This site asks a binder to cover exposed aromatic and aliphatic side chains while also satisfying the charges and backbone groups around them, which are costly to strip of water. It belongs to the Rep endonuclease domain of replication-associated protein A from Maize streak virus genotype A, and the binder is an antibody Fv.

Target sequence: SHRNANTFLTYPKCPENPEIACQMIWELVVRWIPKYILCAREAHKDGSLHLHALLQTEKPVRISDSRFFDINGFHPNIQSAKSVNRVRDYILKEPLAVFERGTF

Starting Fv: VH: QVQLVQSGAEVKKPGSSVKVSCKASGYDFTHDLISWVRQAPGQGLEYLGIIQPKTGYTNYNEKFKGRVTITADKSTSTAYMELSSLRSEDTAVYYCARWPVPYTEDNKQSDVWGQGTMVTVSS VL: DVVMTQSPLSLPVTLGQPASISCRSSQSLLLSEGGSALYWFQQRPGQSPRRLIYEASFRDSGVPDRFSGSGSGTDFTLKISRVEAEDVGVYYCMQFIRLSITFGQGTKLEIK

The predicted pose of the binder on its target:
């Protein structure tokens, strides 16, 4: 389960366009009043594409279904972002593509 | 105190459009979602779409694909729903509502619905 | 979409007797820390709907304690312990775990 206003998502081997991914994730959490989302695509060391997302909501996201954040069949690792600044810096280190919505 | 007040009843011809307003008062319009729901005579409730006024984010029921547009004007605290290419089966009462957003510490906010706007589509 | 199925669709009840309305969802509505994203609305004749129950079991402010909600996950029940004349109307369950938001078909409560 997951209960946090700051969510870090890692989608391994996910080639989704960051803008489309942001739209899908925003829709999933609209009931918790999303405030900010950052999505970035990166190349992983094995040559596969990964997608990372940092999501902030006004209310803590409350889910128990591990598949809640699946987008187009891609299943993410779901983590609380303990330090949002560090997570954001990590996501933006060497992205291939980036999309943001809202106010950090 | 919290109110949603809708525009008045409308009679429309098939193929035209209708735009229903929903003016909010008594709370910060940008802190909650506004949803739109309709009810055909003698029928149940049907979701049309939702807007997050702070960001302009919208979601629409796919059944109304391309025919419904929901907007918000933060300066007047007013949401709008426009339904185009009207058909007789669009005859219904249209409601705006402030959806319940659960707060973890104090969930005492009740839902608020507009009074409804009757839209009649006939030739 | 998450399909919400209510039963019964018509519920004639004698004044003062209990009433029970069932709602089933095609997908789990479970939230963390308990609760479910399931809401019950009452629509009296000629009026806008009003919420009675949020998160499956919590009564809204001003809702009489004869109304209670129960259930978790996919199966939910609204109960009225003693039906009063003012309870006539249509009752809807609604899910808000995902968009698009969906409602049950409605249960028309009548005094027989």
């Amino acid at each position: 389960s997951h209960r946090n206003a700051n969510t870090f998502l890692t989608y391994p081997k996910c080639p989704e366009n960051p803008e489309i991914a942001c739209q899908m994730i925003w829709e999933l959490v609209v009931r918790w009043i999303p405030k900010y989302i950052l999505c970035a695509r990166e190349a992983h060391k094995d040559g596969s594409l990964h997608l990372h997302a940092l999501l902030q909501t006004e209310k803590p996201v409350r889910i128990s279904d591990s598949r809640f954040f699946d987008i187009n069949g891609f299943h993410p690792n779901i983590q609380s972002a303990k330090s949002v600044n560090r997570v954001r810096d990590y996501i933006l280190k060497e992205p291939l593509a980036v999309f943001e919505r809202g106010t950090f | 105190q919290v109110q949603l007040v809708q525009s008045g009843a409308e009679v429309k011809k098939p193929g035209s459009s209708v735009k229903v307003s929903c003016k909010a008062s008594g709370y910060d319009f940008t802190h909650d979602l506004i949803s739109w729901v309709r009810q055909a005579p003698g029928q149940g409730l049907e979701y049309l779409g939702i807007i997050q006024p702070k960001t302009g984010y919208t979601n629409y029921n796919e059944k109304f694909k391309g025919r419904v547009t929901i907007t918000a004007d933060k300066s007047t605290s007013t949401a709008y729903m426009e339904l185009s290419s009207l058909r007789s089966e669009d005859t219904a009462v249209y409601y705006c509502a402030r959806w319940p957003v659960p707060y973890t510490e104090d969930n005492k906010q009740s839902d608020v619905w507009g009074q409804g706007t009757m839209v009649t589509v006939s030739s | 979409d998450v399909v919400m199925t209510q039963s019964p669709l018509s519920l004639p009840v004698t004044l003062g007797q209990p009433a029970s309305i069932s709602c089933r969802s095609s997908q789990s509505l479970l939230l963390s820390e308990g609760g479910s994203a399931l809401y019950w609305f009452q629509q009296r004749p000629g009026q806008s709907p009003r919420r009675l129950i949020y998160e499956a079991s919590f009564r809204d402010s001003g809702v009489p304690d004869r109304f209670s909600g129960s259930g978790s996950g996919t199966d939910f029940t609204l109960k009225i312990s003693r039906v009063e004349a003012e309870d006539v109307g249509v009752y809807y369950c609604m899910q808000f775990i995902r968009l698009s938001i969906t409602f049950g078909q409605g249960t028309k409560l009548e005094i027989k």

All structures and outcomes here are computed, with each verdict resting on a score for a predicted interface rather than on an experiment. Numbering is sequential along each chain. Binder residues are marked heavy or light, and unmarked residues belong to the target. Each variant is built on and compared with the current lead, initially the starting Fv.

## Variant 1: light 96

Light F96->R replaces a CDR-L3 ring that lies against V30 and R31, in a residue whose backbone hydrogen-bonds to R31. The variant is predicted to bind worse. Its pose is too uncertain to read, but a positive charge beside R31 is plausibly unfavorable.

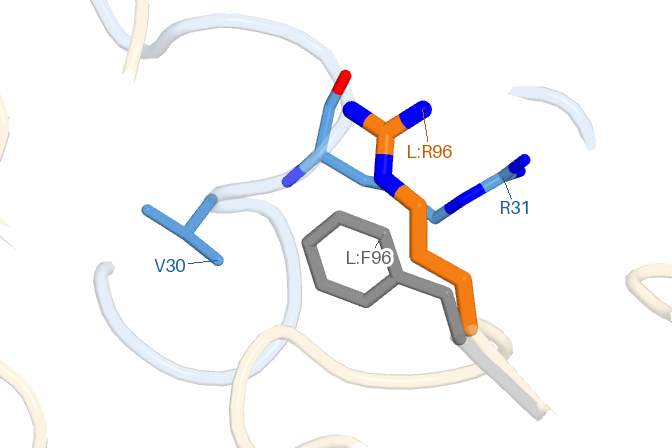
Light F96->R is laid onto the earlier pose near V30 and R31, with the old side chain gray, the new one orange and target residues blue. Throughout, dashed lines are the polar contacts of just the one model drawn; some don't hold up in repeat predictions, and the text doesn't count them.

## Variant 2: heavy 103

Heavy Y103->E changes a CDR-H3 tyrosine that rests on K59. This variant is far superior by the score and becomes the current lead. The glutamate still touches K59 without forming a salt bridge, so the gain may reflect broader attraction to a basic stretch of the target.

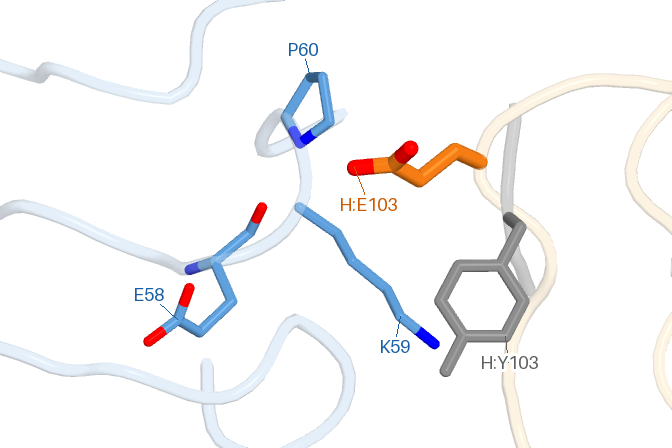
Heavy Y103->E is shown with E58, K59 and P60.

## Variant 3: heavy 52 and 57

Heavy Q52->A/heavy Y57->D alters CDR-H2, where the glutamine hydrogen-bonds to W26 and the P34 backbone, and the tyrosine covers W26, E27 and V30. The pair underperforms badly in silico. Alanine only grazes V30, while aspartate bonds to W26, touches V30 and pairs with R101. These polar gains apparently cannot replace the amide and the ring.

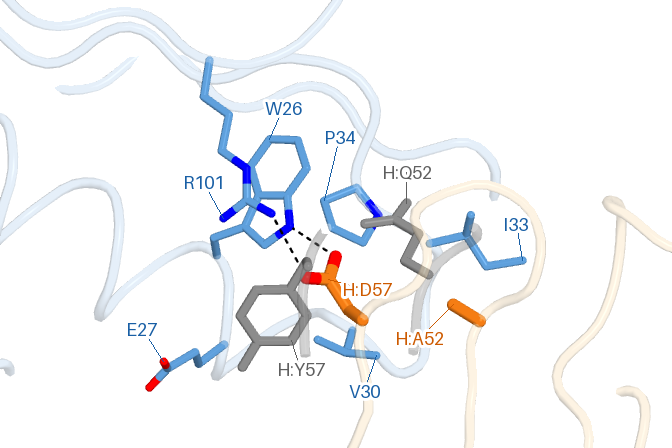
Heavy Q52->A/heavy Y57->D is shown with W26, E27, V30, I33, P34 and R101.

## Variant 4: heavy 57 and light 97

Heavy Y57->F/light I97->L removes the hydroxyl from the ring over W26, E27 and V30, and reshapes a side chain touching F68. Predicted binding improves, and both mutations are carried forward. Phenylalanine keeps the ring's contacts and also reaches Q23 and R101, while leucine stays on F68. Better nonpolar fit is a likely reason, though neither mutation can be credited alone.

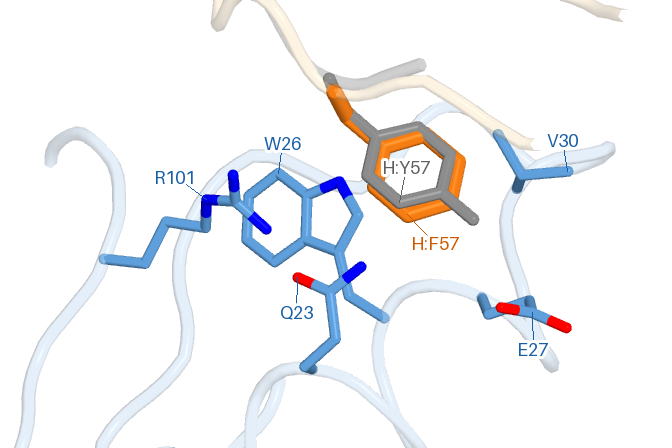
Heavy Y57->F is shown with Q23, W26, E27, V30 and R101.

## Variant 5: heavy 33

Heavy L33->I moves the branch point of a CDR-H1 side chain that sits against V30 and I33. The result is inferior by the score. Isoleucine scarcely reaches either residue, suggesting that shape matters here as well as hydrophobicity.

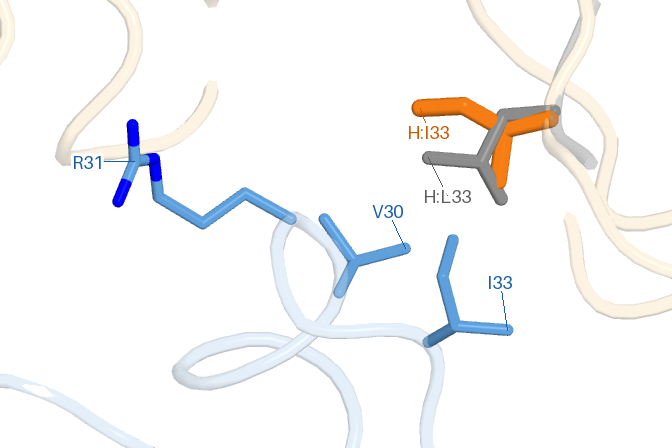
Heavy L33->I is shown with the target's V30, R31 and I33.

## Variant 6: heavy 99

Heavy W99->L shrinks a CDR-H3 residue with no consistent target contact. It outperforms the current lead in silico and takes its place. Leucine makes no stable contact either, but heavy E103 moves from K59 into a salt bridge with R62, and light S32 regains a backbone hydrogen bond to R62. The effect is probably indirect, through loop positioning.

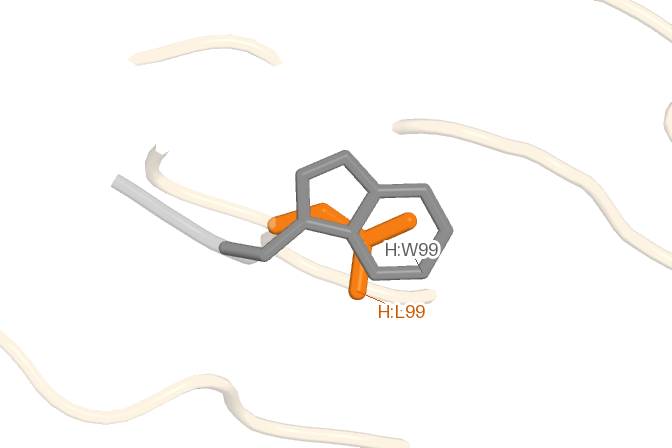
Heavy W99->L is shown with no target residue close enough to draw.

## Variant 7: heavy 57 and 103

Heavy F57->R/heavy E103->K replaces the ring on W26, E27 and V30 and the acid paired with R62. This variant is predicted to bind much worse. Arginine touches Q23 and W26 but lies near R101, and lysine finds no lasting partner. Charge repulsion could contribute at both positions.

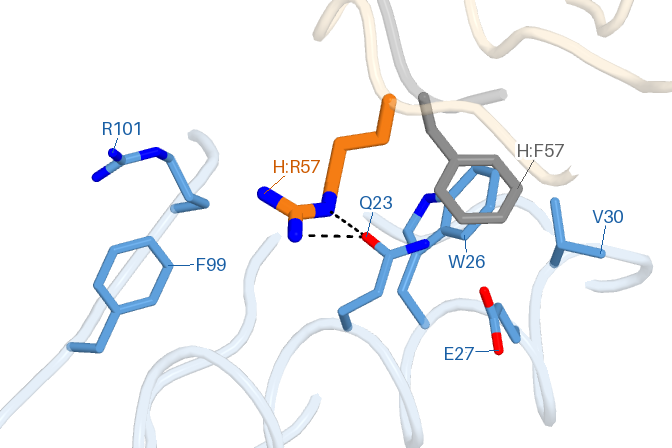
Heavy F57->R is shown with Q23, W26, E27, V30 and R101.

## Variant 8: heavy 52

Heavy Q52->L exchanges the amide bonded to W26 and the P34 backbone for a similarly sized hydrocarbon. By the score, it is far inferior. Leucine touches I33 but can make neither hydrogen bond, so this single mutation points to those bonds as the glutamine's main contribution.

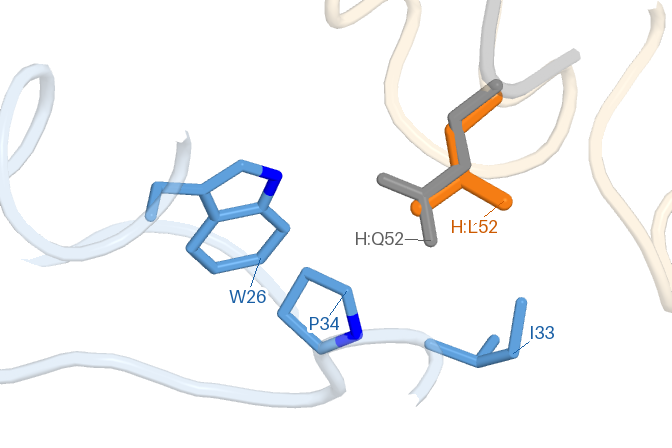
Heavy Q52->L is shown with W26, I33 and P34.

## Variant 9: light 55

Light E55->D shortens a CDR-L2 acid that forms a salt bridge with R62. Predicted binding is about the same, and the current lead stays. Aspartate keeps the bridge, although heavy E103 loses its own. Charge seems to matter more than length at light 55.

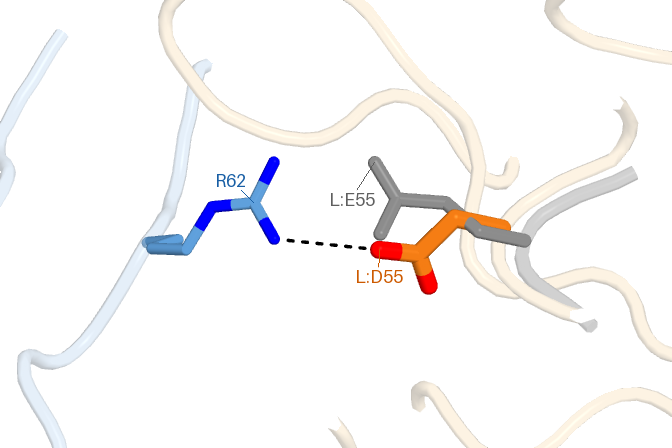
Light E55->D is shown with R62.

## Variant 10: heavy 57 and light 31

Heavy F57->S/light L31->I changes the ring covering W26, E27 and V30 and a CDR-L1 leucine against R62. In silico, the combination underperforms by a wide margin. Serine offers only a hydrogen bond to W26, and heavy Q52 loses its bond to that residue. Since isoleucine still touches R62, the missing ring is the likelier cause, though it is not isolated.

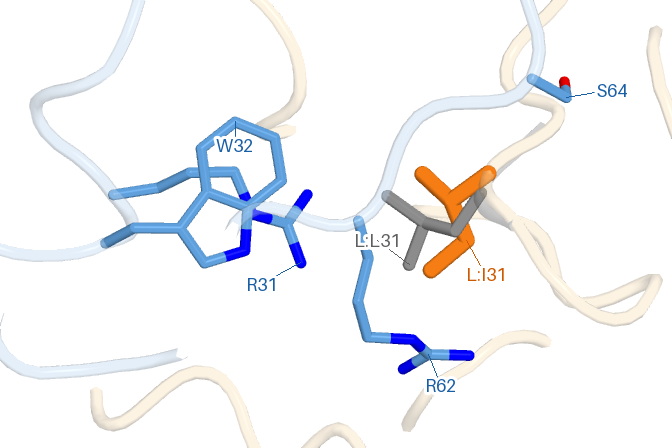
Light L31->I is shown with R31, W32, R62 and S64.

## Variant 11: heavy 103 and light 31

Heavy E103->Q/light L31->Y alters two neighbors of R62, one ion-paired with it and one resting against it. The variant is inferior by the score. Glutamine bonds to W32, and tyrosine spreads across R31, W32 and R62. These additions may not repay the lost salt bridges from heavy E103 to R62 and from light E33 to R3.

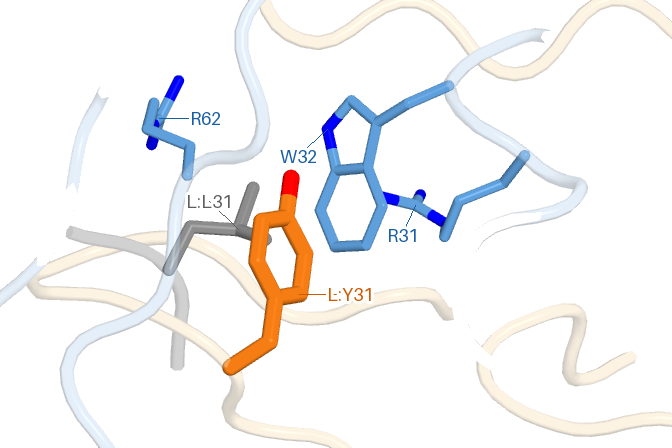
Light L31->Y is shown with R31, W32 and R62.

## Variant 12: heavy 52 and 104

Heavy Q52->A/heavy T104->D removes the amide that engages W26 and P34 and changes a threonine with no regular target contact. Predicted binding is much worse. Alanine touches I33, and aspartate finds no stable partner. The missing hydrogen bonds are the probable cause, as in variant 8.

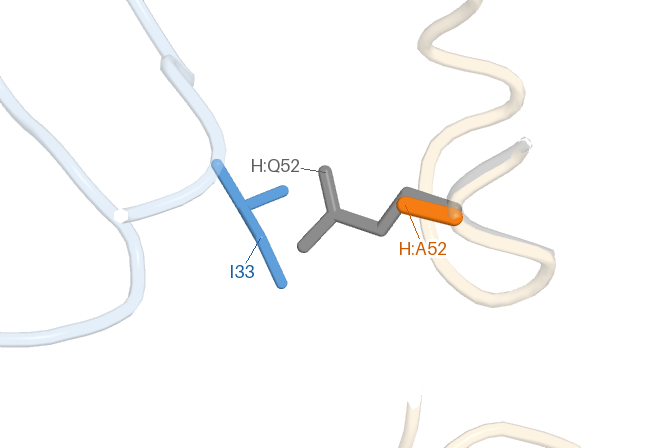
Heavy Q52->A is shown near I33, with the old binder laid onto the new pose.

## Variant 13: heavy 52 and light 32

Heavy Q52->A/light S32->I replaces the same amide and a serine that touches R62 and I63, bonding to R62 through its backbone. This pair falls far below the current lead by the score. Isoleucine extends to S1 and R3, but alanine has no persistent contact. The extra packing apparently cannot offset the lost hydrogen bonds.

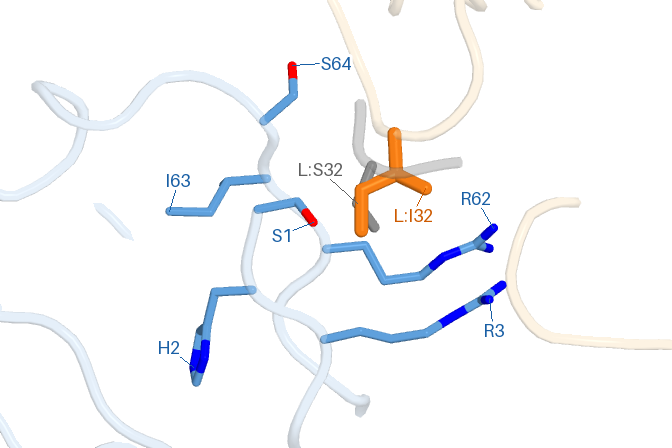
Light S32->I is shown with S1, R3, R62 and I63.

## Variant 14: light 55

Light E55->Y puts a neutral ring in place of an acid paired with R62. It underperforms in silico. Tyrosine does not settle on the target, and light L31 also loses contact with R62. Together with variant 9, this suggests that the position needs a negative charge.

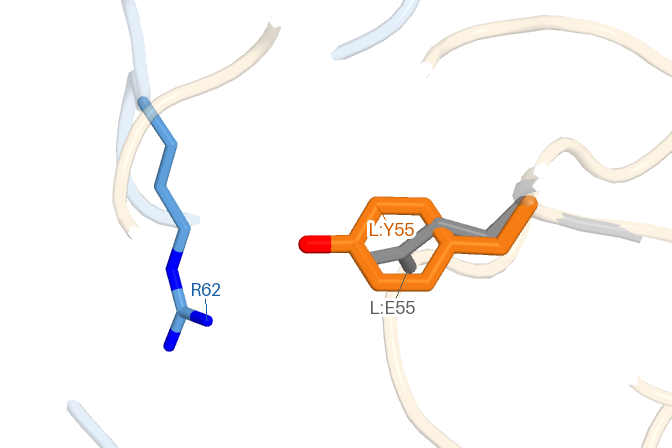
Light E55->Y is shown with R62.

## Variant 15: heavy 52

Heavy Q52->W introduces an indole where glutamine bonds to W26 and P34. The variant is predicted to bind far worse. Tryptophan leans on I33 without making either bond, and nearby heavy L33 and heavy T55 lose contacts, so its bulk may also disturb the fit.

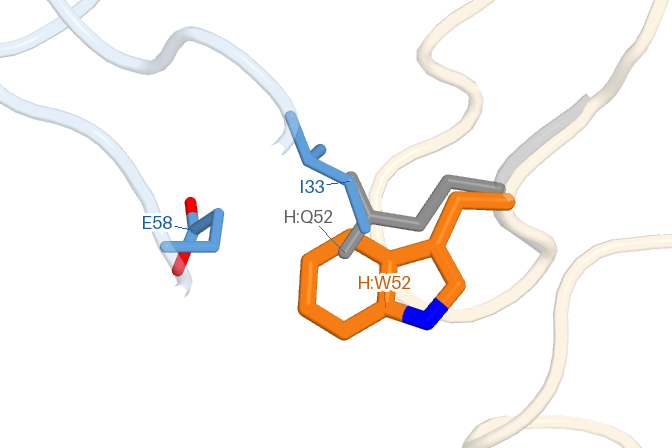
Heavy Q52->W is shown near I33 and E58, with the old binder laid onto the new pose.

## Variant 16: heavy 33 and light 37

Heavy L33->S/light A37->D changes the leucine on V30 and I33 and an alanine that just brushes R31. The outcome is greatly inferior by the score. Aspartate gains a salt bridge with R31, but serine hardly meets V30 or I33. Lost nonpolar contact plausibly dominates, consistent with variant 5.

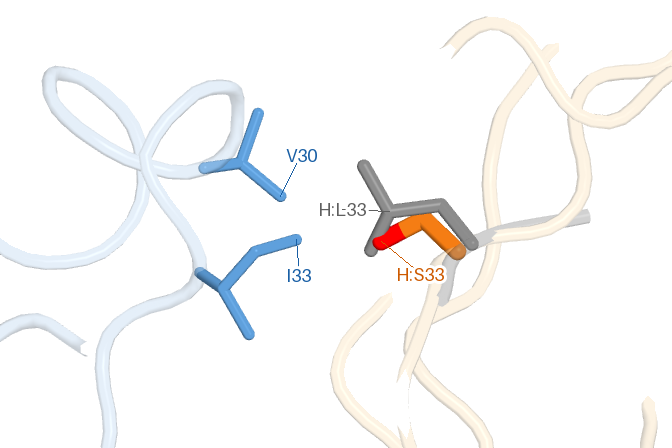
Heavy L33->S is shown with the target's V30 and I33.

## Variant 17: heavy 52 and light 31

Heavy Q52->D/light L31->G shortens the partner of W26 and P34 and removes a side chain touching R62. It underperforms severely in silico. Both new residues make only glancing contacts, and R62 loses its bonds to light S32 and light E55. Two parts of the interface seem to loosen together.

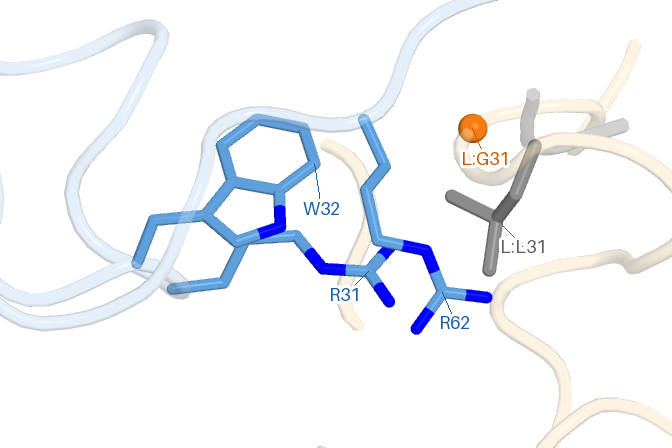
Light L31->G is shown with R31, W32 and R62.

## Variant 18: light 99

Light L99->N puts an amide where a CDR-L3 leucine lies against E27 and V30. Predicted binding drops sharply. Asparagine leaves V30 and only skims E27, while the hydrogen bonds from heavy Q52 to W26 and from heavy N59 to E27 disappear. The leucine probably both covers V30 and steadies these heavy chain contacts.

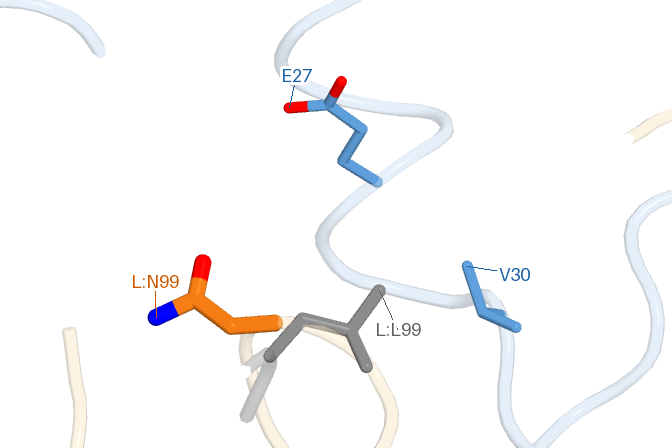
Light L99->N is shown with E27 and V30.

## What the target wants

The overall best design is variant 6, which carries heavy Y57->F/heavy W99->L/heavy Y103->E/light I97->L. It is far superior to the start by the score, and its interface is predicted with confidence.

Final Fv: VH: QVQLVQSGAEVKKPGSSVKVSCKASGYDFTHDLISWVRQAPGQGLEYLGIIQPKTGFTNYNEKFKGRVTITADKSTSTAYMELSSLRSEDTAVYYCARLPVPETEDNKQSDVWGQGTMVTVSS VL: DVVMTQSPLSLPVTLGQPASISCRSSQSLLLSEGGSALYWFQQRPGQSPRRLIYEASFRDSGVPDRFSGSGSGTDFTLKISRVEAEDVGVYYCMQFLRLSITFGQGTKLEIK

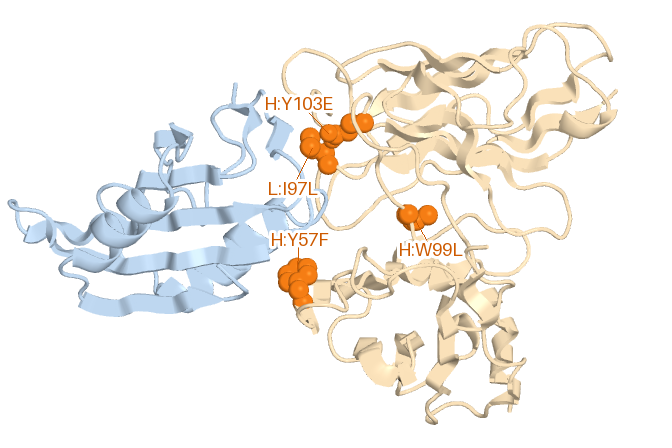
The whole final complex shows the target in pale blue and the binder in pale orange, with side chains that differ from the start as orange spheres.

The predictions favor glutamine at heavy 52, bonded to W26 and the P34 backbone, with nonpolar cover around V30. That cover comes from leucines at heavy 33 and light 99, phenylalanine at light 96 and an aromatic ring at heavy 57, although heavy 57 is tested only in paired mutations.

Near K59 and R62, they favor acids: glutamate at heavy 103 and either glutamate or aspartate at light 55. Behind the contact surface, leucine is preferred to tryptophan at heavy 99.

The changes to avoid are replacing the heavy 52 amide, putting small or polar side chains over V30, and bringing positive charges near the target's arginines. In these models, new contacts elsewhere do not make up for such losses.